# Side-chain preferences of a minibinder against an ASCH domain-containing protein

The starting design was a 75-residue minibinder that laid its first strand alongside a strand of its target, an ASCH domain-containing protein. All structures and effects described here were predictions from a structural model, plausible but untested by experiment.

Target sequence: MAKKTKEAKNELYLVLTKEWFDKILSGEKKEEYRDFTDFYITRLGVIDKEGDLVDTKKYDTIRFQLGYAPEAPKMIVKCEDVIIEHDEDAGDVLTSENCNFVIVLGEILEKINC

Starting design: RRRRIKLFPFEHRGNTFLLRVDAEGNLLFFDQTIGDRHLFVAPSELSPAARAGLDEFLREIRARFAAERAARASR

Here is the predicted structure of the unmutated complex.
């Protein structure tokens, strides 16, 4: 108990539309997908000093928010993993055209204004 | 078909290889980095000591993945 306030928790923030938010909240949707863009490579990937993608980030939780209203519904979901999907037929170099990220969702840890 | 992969750096004699493994930890692909360049090498091009180190590292990865699967399934 006493050490919780010193432990940095890696939390990912994502804003969703109602359809996807509700599917995660109901347990129907177990994975969230993101394009392999520079923006998401920075947020989900580990880049070494040479500029190469060498791993994916280890997030503890994801904070999902429904829209942008001040009291928007939110949920905190366990992040089980961040995985890369690659089209092995499209070449060995990882590109935005042949890859996407998969965020593997665990249990809902907290619900806020749901 | 898209395949799910994990990335692991592997160091041998000052060289870094970037491994791609499948969900079971089986090696799919790797390259060697030298400075800012990538060179693709086959496992058969490694010295016996490097190959033994790689095989041990892959066994550890597979064991870790199996333990993680078991933990999720027991929930």
């Amino acid at each position: 108990m006493a050490k919780k306030t010193k432990e940095a928790k890696n939390e990912l923030y994502l804003v969703l539309t109602k359809e996807w938010f509700d599917k995660i909240l109901s347990g129907e949707k177990k994975e969230e997908y993101r394009d392999f863009t520079d923006f998401y490579i920075t947020r989900l990937g580990v880049i070494d000093k040479e500029g190469d993608l060498v791993d994916t980030k280890k997030y503890d939780t994801i904070r999902f928010q429904l829209g942008y209203a001040p009291e928007a519904p939110k949920m905190i979901v366990k992040c089980e993993d961040v995985i890369i999907e690659h089209d092995e037929d499209a070449g060995d170099v990882l590109t935005s055209e042949n890859c996407n990220f998969v965020i593997v969702l665990g249990e809902i840890l907290e619900k806020i204004n749901c | 078909r898209r395949r799910r992969i994990k990335l692991f750096p592997f160091e041998h004699r000052g060289n870094t290889f970037l491994l791609r493994v499948d969900a079971e930890g089986n090696l799919l692909f790797f390259d060697q980095t030298i400075g800012d360049r990538h060179l693709f090498v086959a496992p058969s091009e490694l010295s016996p000591a490097a190959r033994a180190g790689l095989d041990e590292f892959l066994r550890e990865i597979r064991a870790r993945f199996a333990a993680e699967r078991a933990a999720r399934a027991s929930r």

Backbone hydrogen bonds joined binder R3 and I5 to target H86 and I84, respectively. Around this pairing, the binder's basic side chains met a largely acidic surface, and its L7 rested on a hydrophobic patch. Its other strands and its helix reached the surrounding area. Each design was compared with its parent, the best design up to that point.

## The paired strand and its flanks

Checked in silico, R3→H looked like a downgrade. In the parent, this first-strand arginine paired with the backbone of target H86 and formed a salt bridge with target E88. The histidine design could not be placed reliably on the target, so the cause remained unclear.

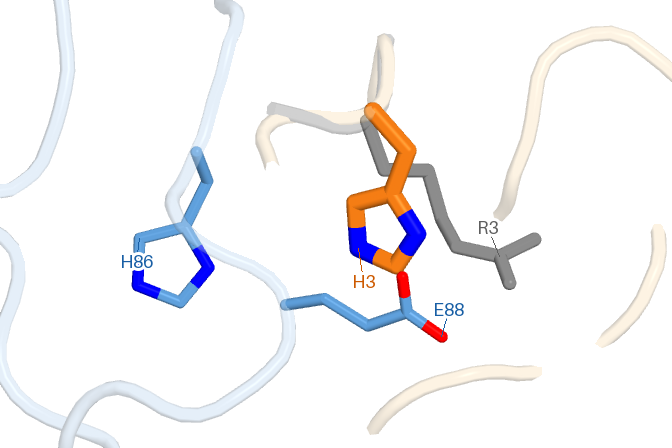
Binder mutation R3→H beside target H86 and E88, with the old side chain in gray, the new one in orange and target residues in blue. Dashes in these pictures mark polar contacts in a single prediction; only those that persist from model to model count as bonds in the text.

With R4→L, predicted binding weakened. The arginine had formed salt bridges with target E31 and E85 while lying against target I83 and V102. No dependable pose emerged for leucine, but an uncharged side chain presumably left those carboxylates without a partner.

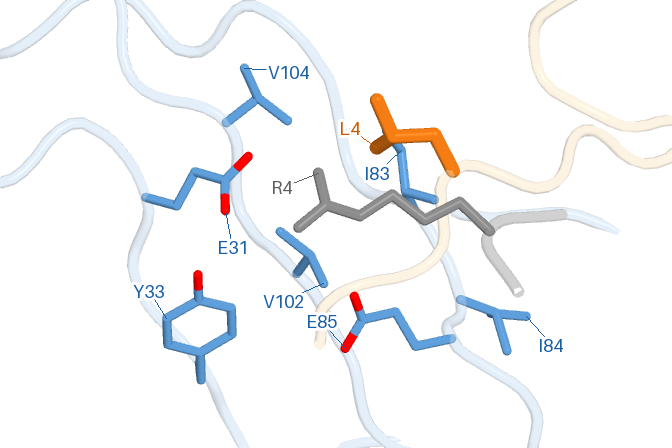
R4→L laid onto the parent's pose, near target E31, I83, E85 and V102.

Placed in the parent's second strand, R20→H seemed unfavorable to modelled binding. Arginine had hydrogen-bonded to the backbone of target D92 and leaned on target L94. The new binding mode was uncertain, although histidine may have been too short to engage that loop in the same way.

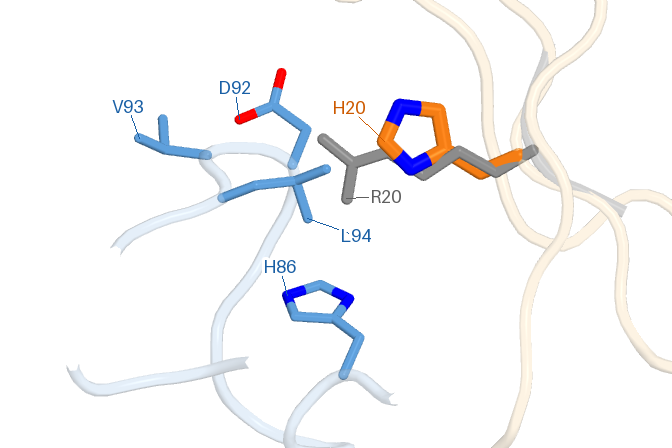
R20→H near target H86, D92, V93 and L94.

According to the model, R2→Q together with L7→H likely diminished binding. Binder R2 had lain across target E85, H86, D87, N98 and C99, and binder L7 against target L53, V54 and I84. A polar ring plausibly suited that hydrophobic patch poorly, but the design lacked a trustworthy pose and neither mutation could be blamed alone.

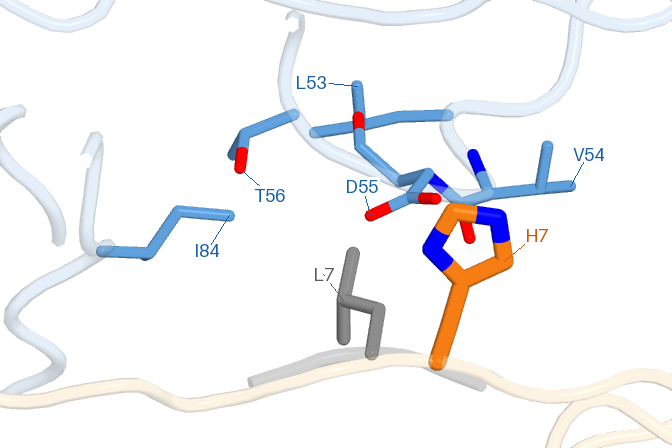
L7→H laid onto the parent's pose, near target L53, V54 and I84.

The computed effect of P9→K on binding was favorable, and this design became the parent. Proline, in the first strand, had only grazed target V54, whereas lysine packed against it and formed salt bridges with target D48 and E50. Binder L18 also shifted from target V54 to D52. Proline lacks a backbone NH and fits strands poorly, so its removal may have mattered more than the added charge.

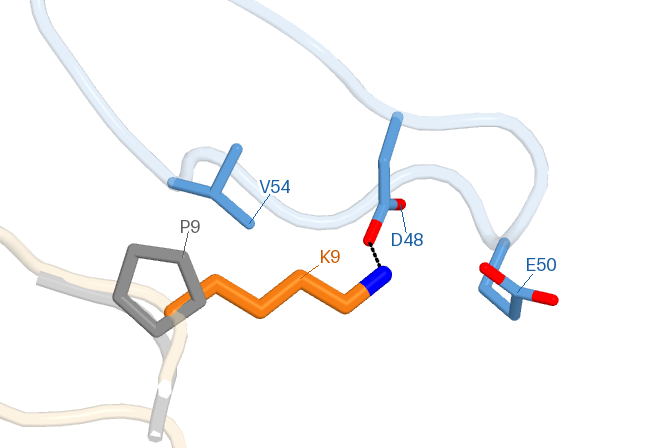
P9→K beside target D48, E50 and V54.

Swapped into the new parent, R20→Q impaired predicted binding. Glutamine kept the hydrogen bond to the backbone of target D92, but rested on that residue instead of target L94. Contacts gained elsewhere, including a salt bridge from binder R2 to target D87, did not compensate. Arginine's reach or its charge therefore seemed useful beside this loop.

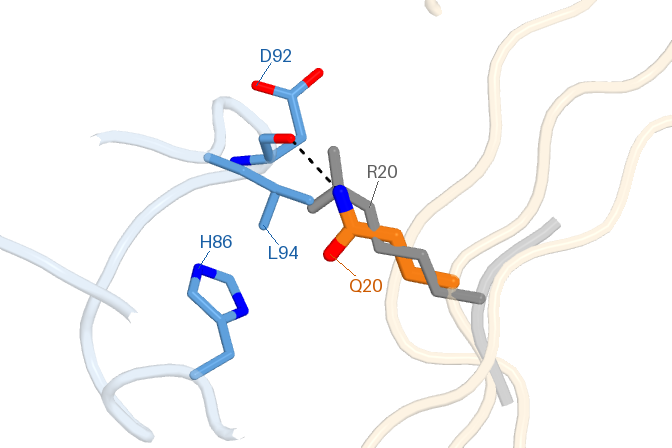
R20→Q near target H86, D92 and L94.

In silico, L7→Y looked like a severe downgrade. Leucine had nestled among target L53, V54 and I84, and the tyrosine design yielded no reliable complex. This patch probably favored a compact aliphatic side chain over a ring bearing a polar group.

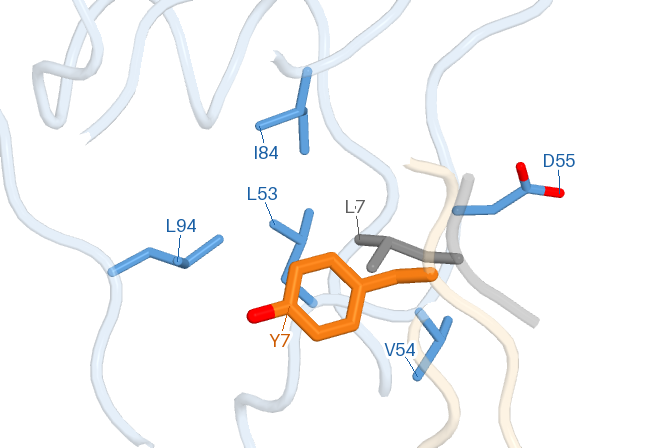
L7→Y among target L53, V54, D55, I84 and L94.

## Basic side chains along the first strand

With R2→F and K6→H together, modelled binding weakened. Phenylalanine retained most of the arginine's packing but lost its hydrogen bonds to target N100 and the backbone of target E97 and C99. Histidine touched target I83, giving up the lysine's salt bridge to target D81 and its hydrogen bond to the backbone of target V82. Either mutation could have been responsible, and new bonds from binder R1 to target D87 and E88 did not offset the loss.

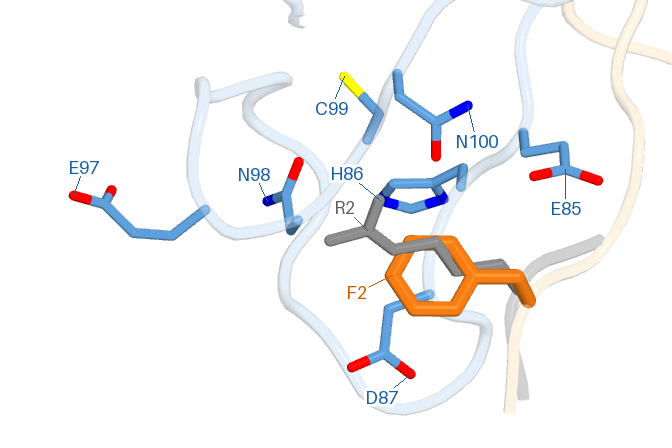
R2→F near target E85, H86, D87, E97, N98, C99 and N100.

On its own, R2→H seemed inconsequential for predicted binding. Histidine also lost the hydrogen bonds to target E97, C99 and N100, keeping only packing against target E85 and D87, while binder R1 gained backbone hydrogen bonds to target E88 and D89. The arginine's network thus appeared dispensable, which cast suspicion on K6→H in the preceding design.

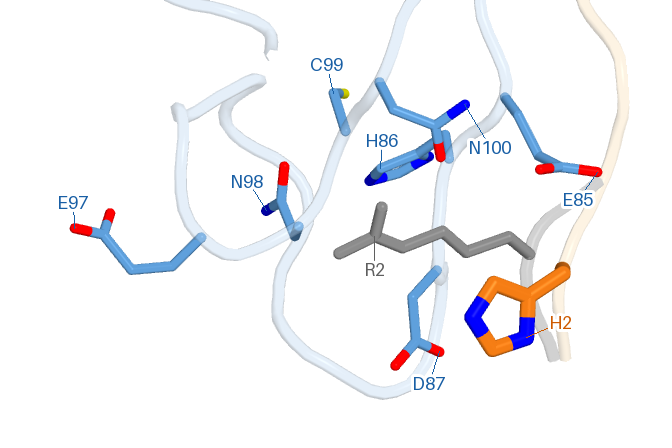
R2→H near target E85, H86, D87, E97, N98, C99 and N100.

The model indicated that K9→T likely had little effect on binding. Threonine surrendered the salt bridges to target D48 and E50 but stayed against target V54, and binder L7 gained contact with target D55. The earlier benefit at this position probably owed more to replacing proline and packing against the valine than to charge.

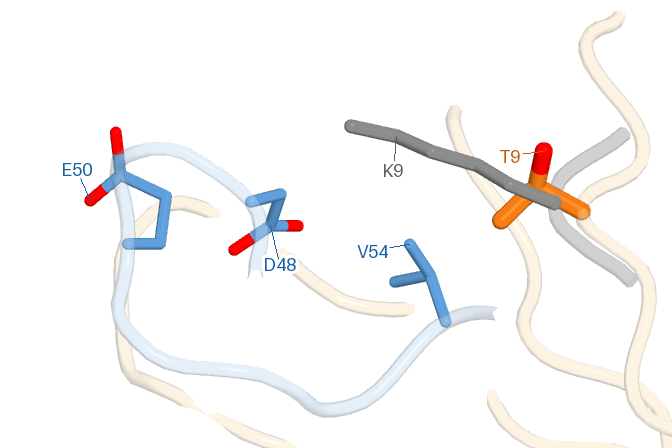
K9→T beside target D48, E50 and V54.

For K6→R, the computed effect was negligible. Arginine preserved the salt bridge with target D81, though not the hydrogen bond to the backbone of target V82. Charge pairing appeared to be the more useful of the lysine's interactions.

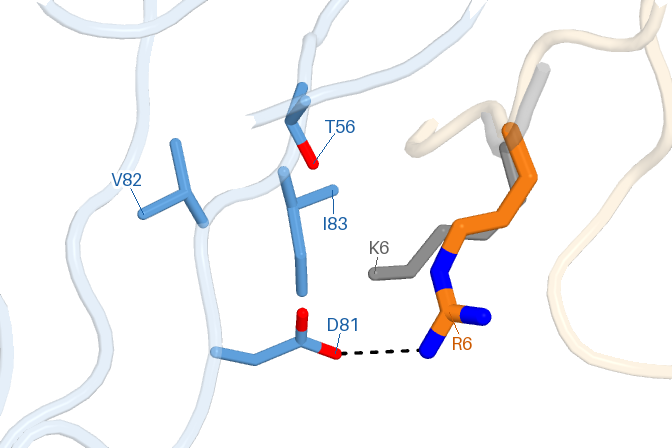
K6→R near target T56, D81, V82 and I83.

Introduced into the parent, R4→K did not appreciably alter predicted binding. Lysine retained the salt bridge to target E31 and the packing against target I83 and E85, but no longer bridged to the latter or reached target V102. Set beside the leucine result, this suggested that a positive charge mattered more than its exact form.

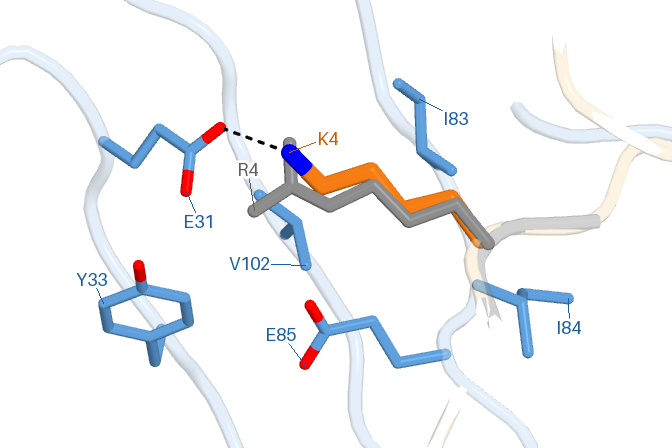
R4→K near target E31, I83, E85 and V102.

Examined computationally, K6→R combined with K9→R looked like a step down. Binder R6 again paired with target D81, while binder R9 kept its contacts with target D48 and V54 but lost target E50. Because K6→R alone had been neutral, K9→R or the combination was implicated. The lost salt bridge was a poor explanation, since threonine had managed without it.

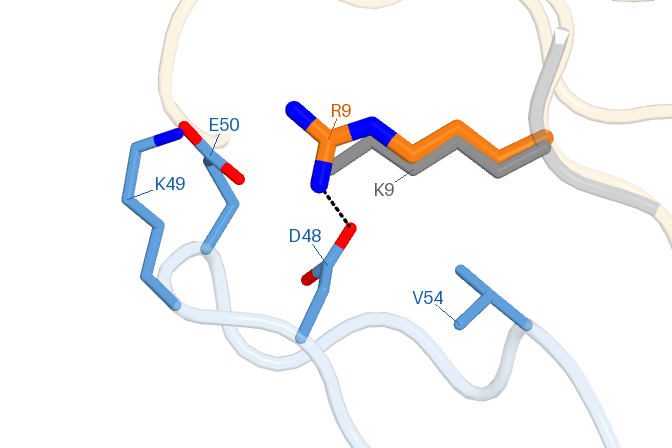
K9→R beside target D48, K49, E50 and V54.

## The third strand and the target's acidic loops

With T33→R, predicted binding improved greatly, and the mutation was carried forward. Threonine, on the binder's third strand, had made no lasting contact with the target. Arginine formed salt bridges with target D48 and D52 and lay against target E50, its length and charge apparently well matched to this acidic loop. The gain came despite binder E68 approaching the similarly charged target D81.

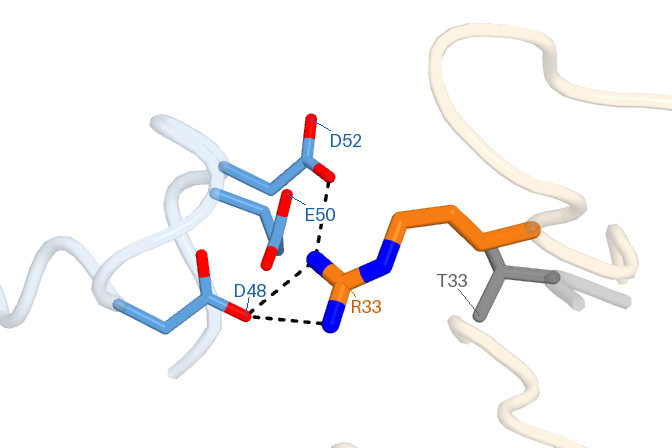
T33→R beside target D48, E50 and D52.

Placed together in this parent, R20→I and R33→N seemed strongly unfavorable to modelled binding. Isoleucine lost the hydrogen bond to target D92 and merely brushed that residue and target L94, while asparagine no longer engaged target D48, E50 or D52. Binder R3 also lost its salt bridge with target E88. Releasing both target loops probably explained the decline, though the share of each mutation was unresolved.

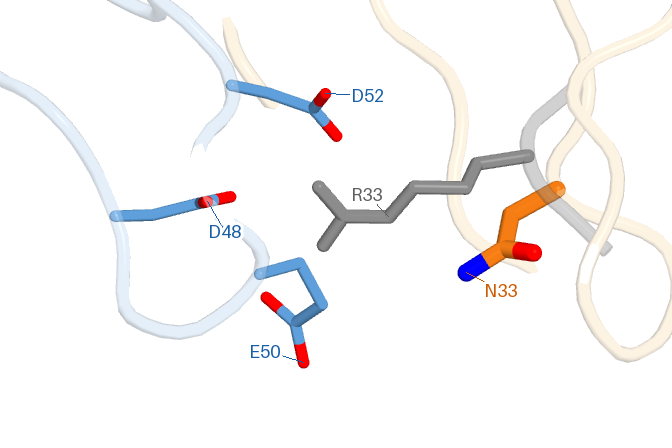
R33→N beside target D48, E50 and D52.

## The helix and the rim of the interface

By the model's account, F57→L likely made no difference to binding. Neither side chain at this position in the binder's helix touched the target consistently, and exchanging one hydrophobic residue for another there was apparently tolerated.

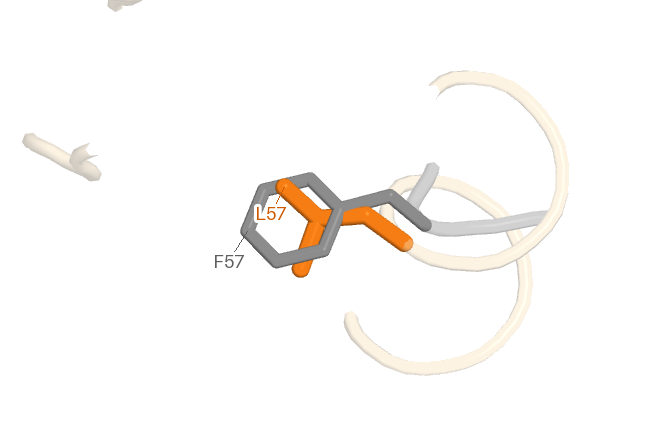
F57→L, with no target residue close enough to be drawn.

The predicted effect of A23→L with F30→M was favorable, and both entered the parent. Leucine, in a binder loop, reached target I83, where alanine had made no persistent contact. Position 30, on the binder's third strand, had no stable contact before or after. Binder H38 added packing against target D52 and binder R72 a salt bridge with target E80, while binder R2 left target N98. Extra hydrophobic contact was a plausible cause, but neither mutation was tested alone.

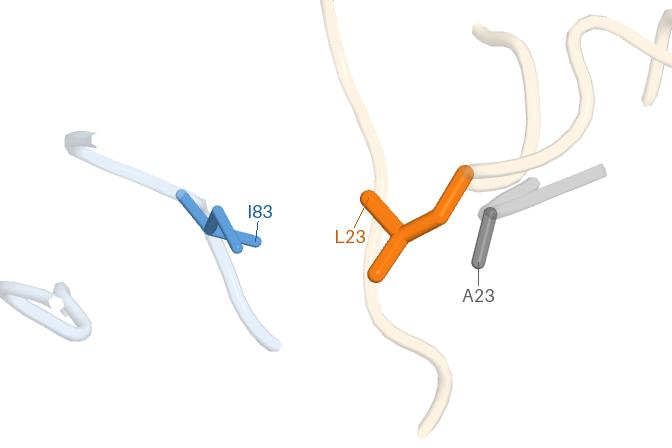
A23→L beside target I83.

Swapped into that parent, R3→T and H38→K left computed binding about the same. Threonine kept the backbone pairing with target H86 but lost the salt bridge and packing with target E88. On the fourth strand, lysine replaced histidine's hydrogen bond to target D52 with a salt bridge. The mutations may each have been harmless, or their effects may have cancelled.

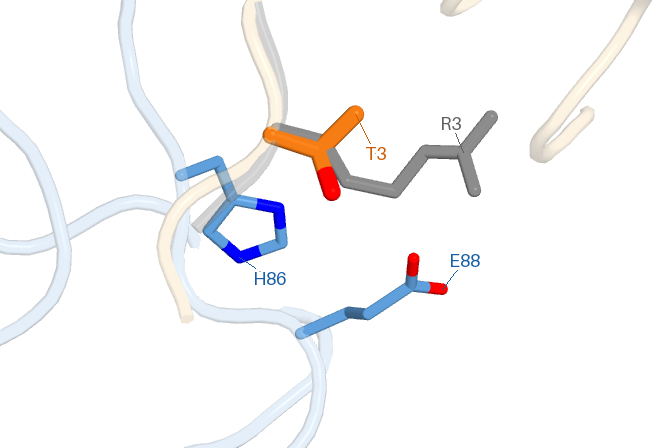
R3→T beside target H86 and E88.

Checked in silico, F29→I looked neutral. Isoleucine lay against target D92 as phenylalanine had, and the contacts gained elsewhere included binder F40 with the same aspartate and binder I5 with target L94. An aromatic ring did not seem necessary at this third-strand position.

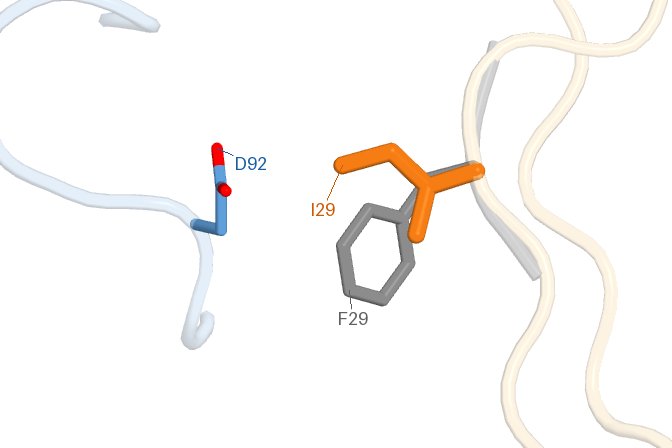
F29→I beside target D92.

## The interface as a whole

The best design carried P9→K, A23→L, F30→M and T33→R. It was predicted to bind far better than the starting design, and its interface was modelled with confidence.

Final design: RRRRIKLFKFEHRGNTFLLRVDLEGNLLFMDQRIGDRHLFVAPSELSPAARAGLDEFLREIRARFAAERAARASR

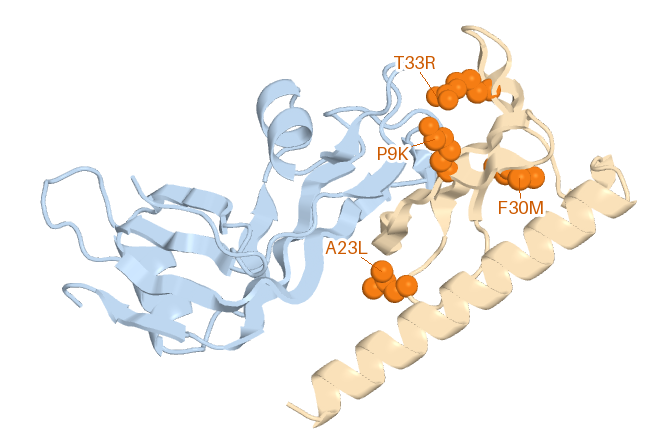
The final complex, with the target in pale blue, the binder in pale orange and side chains that differ from the start as orange spheres.

The predictions favored a binder strand paired with target I84 and H86, with positive charge at particular sites around it. On the binder, that meant arginine at position 33 for target D48 and D52, arginine at 20 for target D92 and L94, and arginine or lysine at 4 for target E31. Either basic residue also served at position 6, opposite target D81. Leucine was preferred at binder position 7, against target L53, V54 and I84, and lysine or threonine at 9, against target V54. Binder L23, against target I83, and M30 were favored as a pair, while positions 2, 29 and 57 allowed some variation.

The predictions argued against histidine at binder position 3, leucine at 4, tyrosine at 7, proline at 9 and the shorter side chains tried at 20. Arginine at both 6 and 9 was also disfavored, so even on this acidic surface the choice and placement of each basic side chain appeared to matter.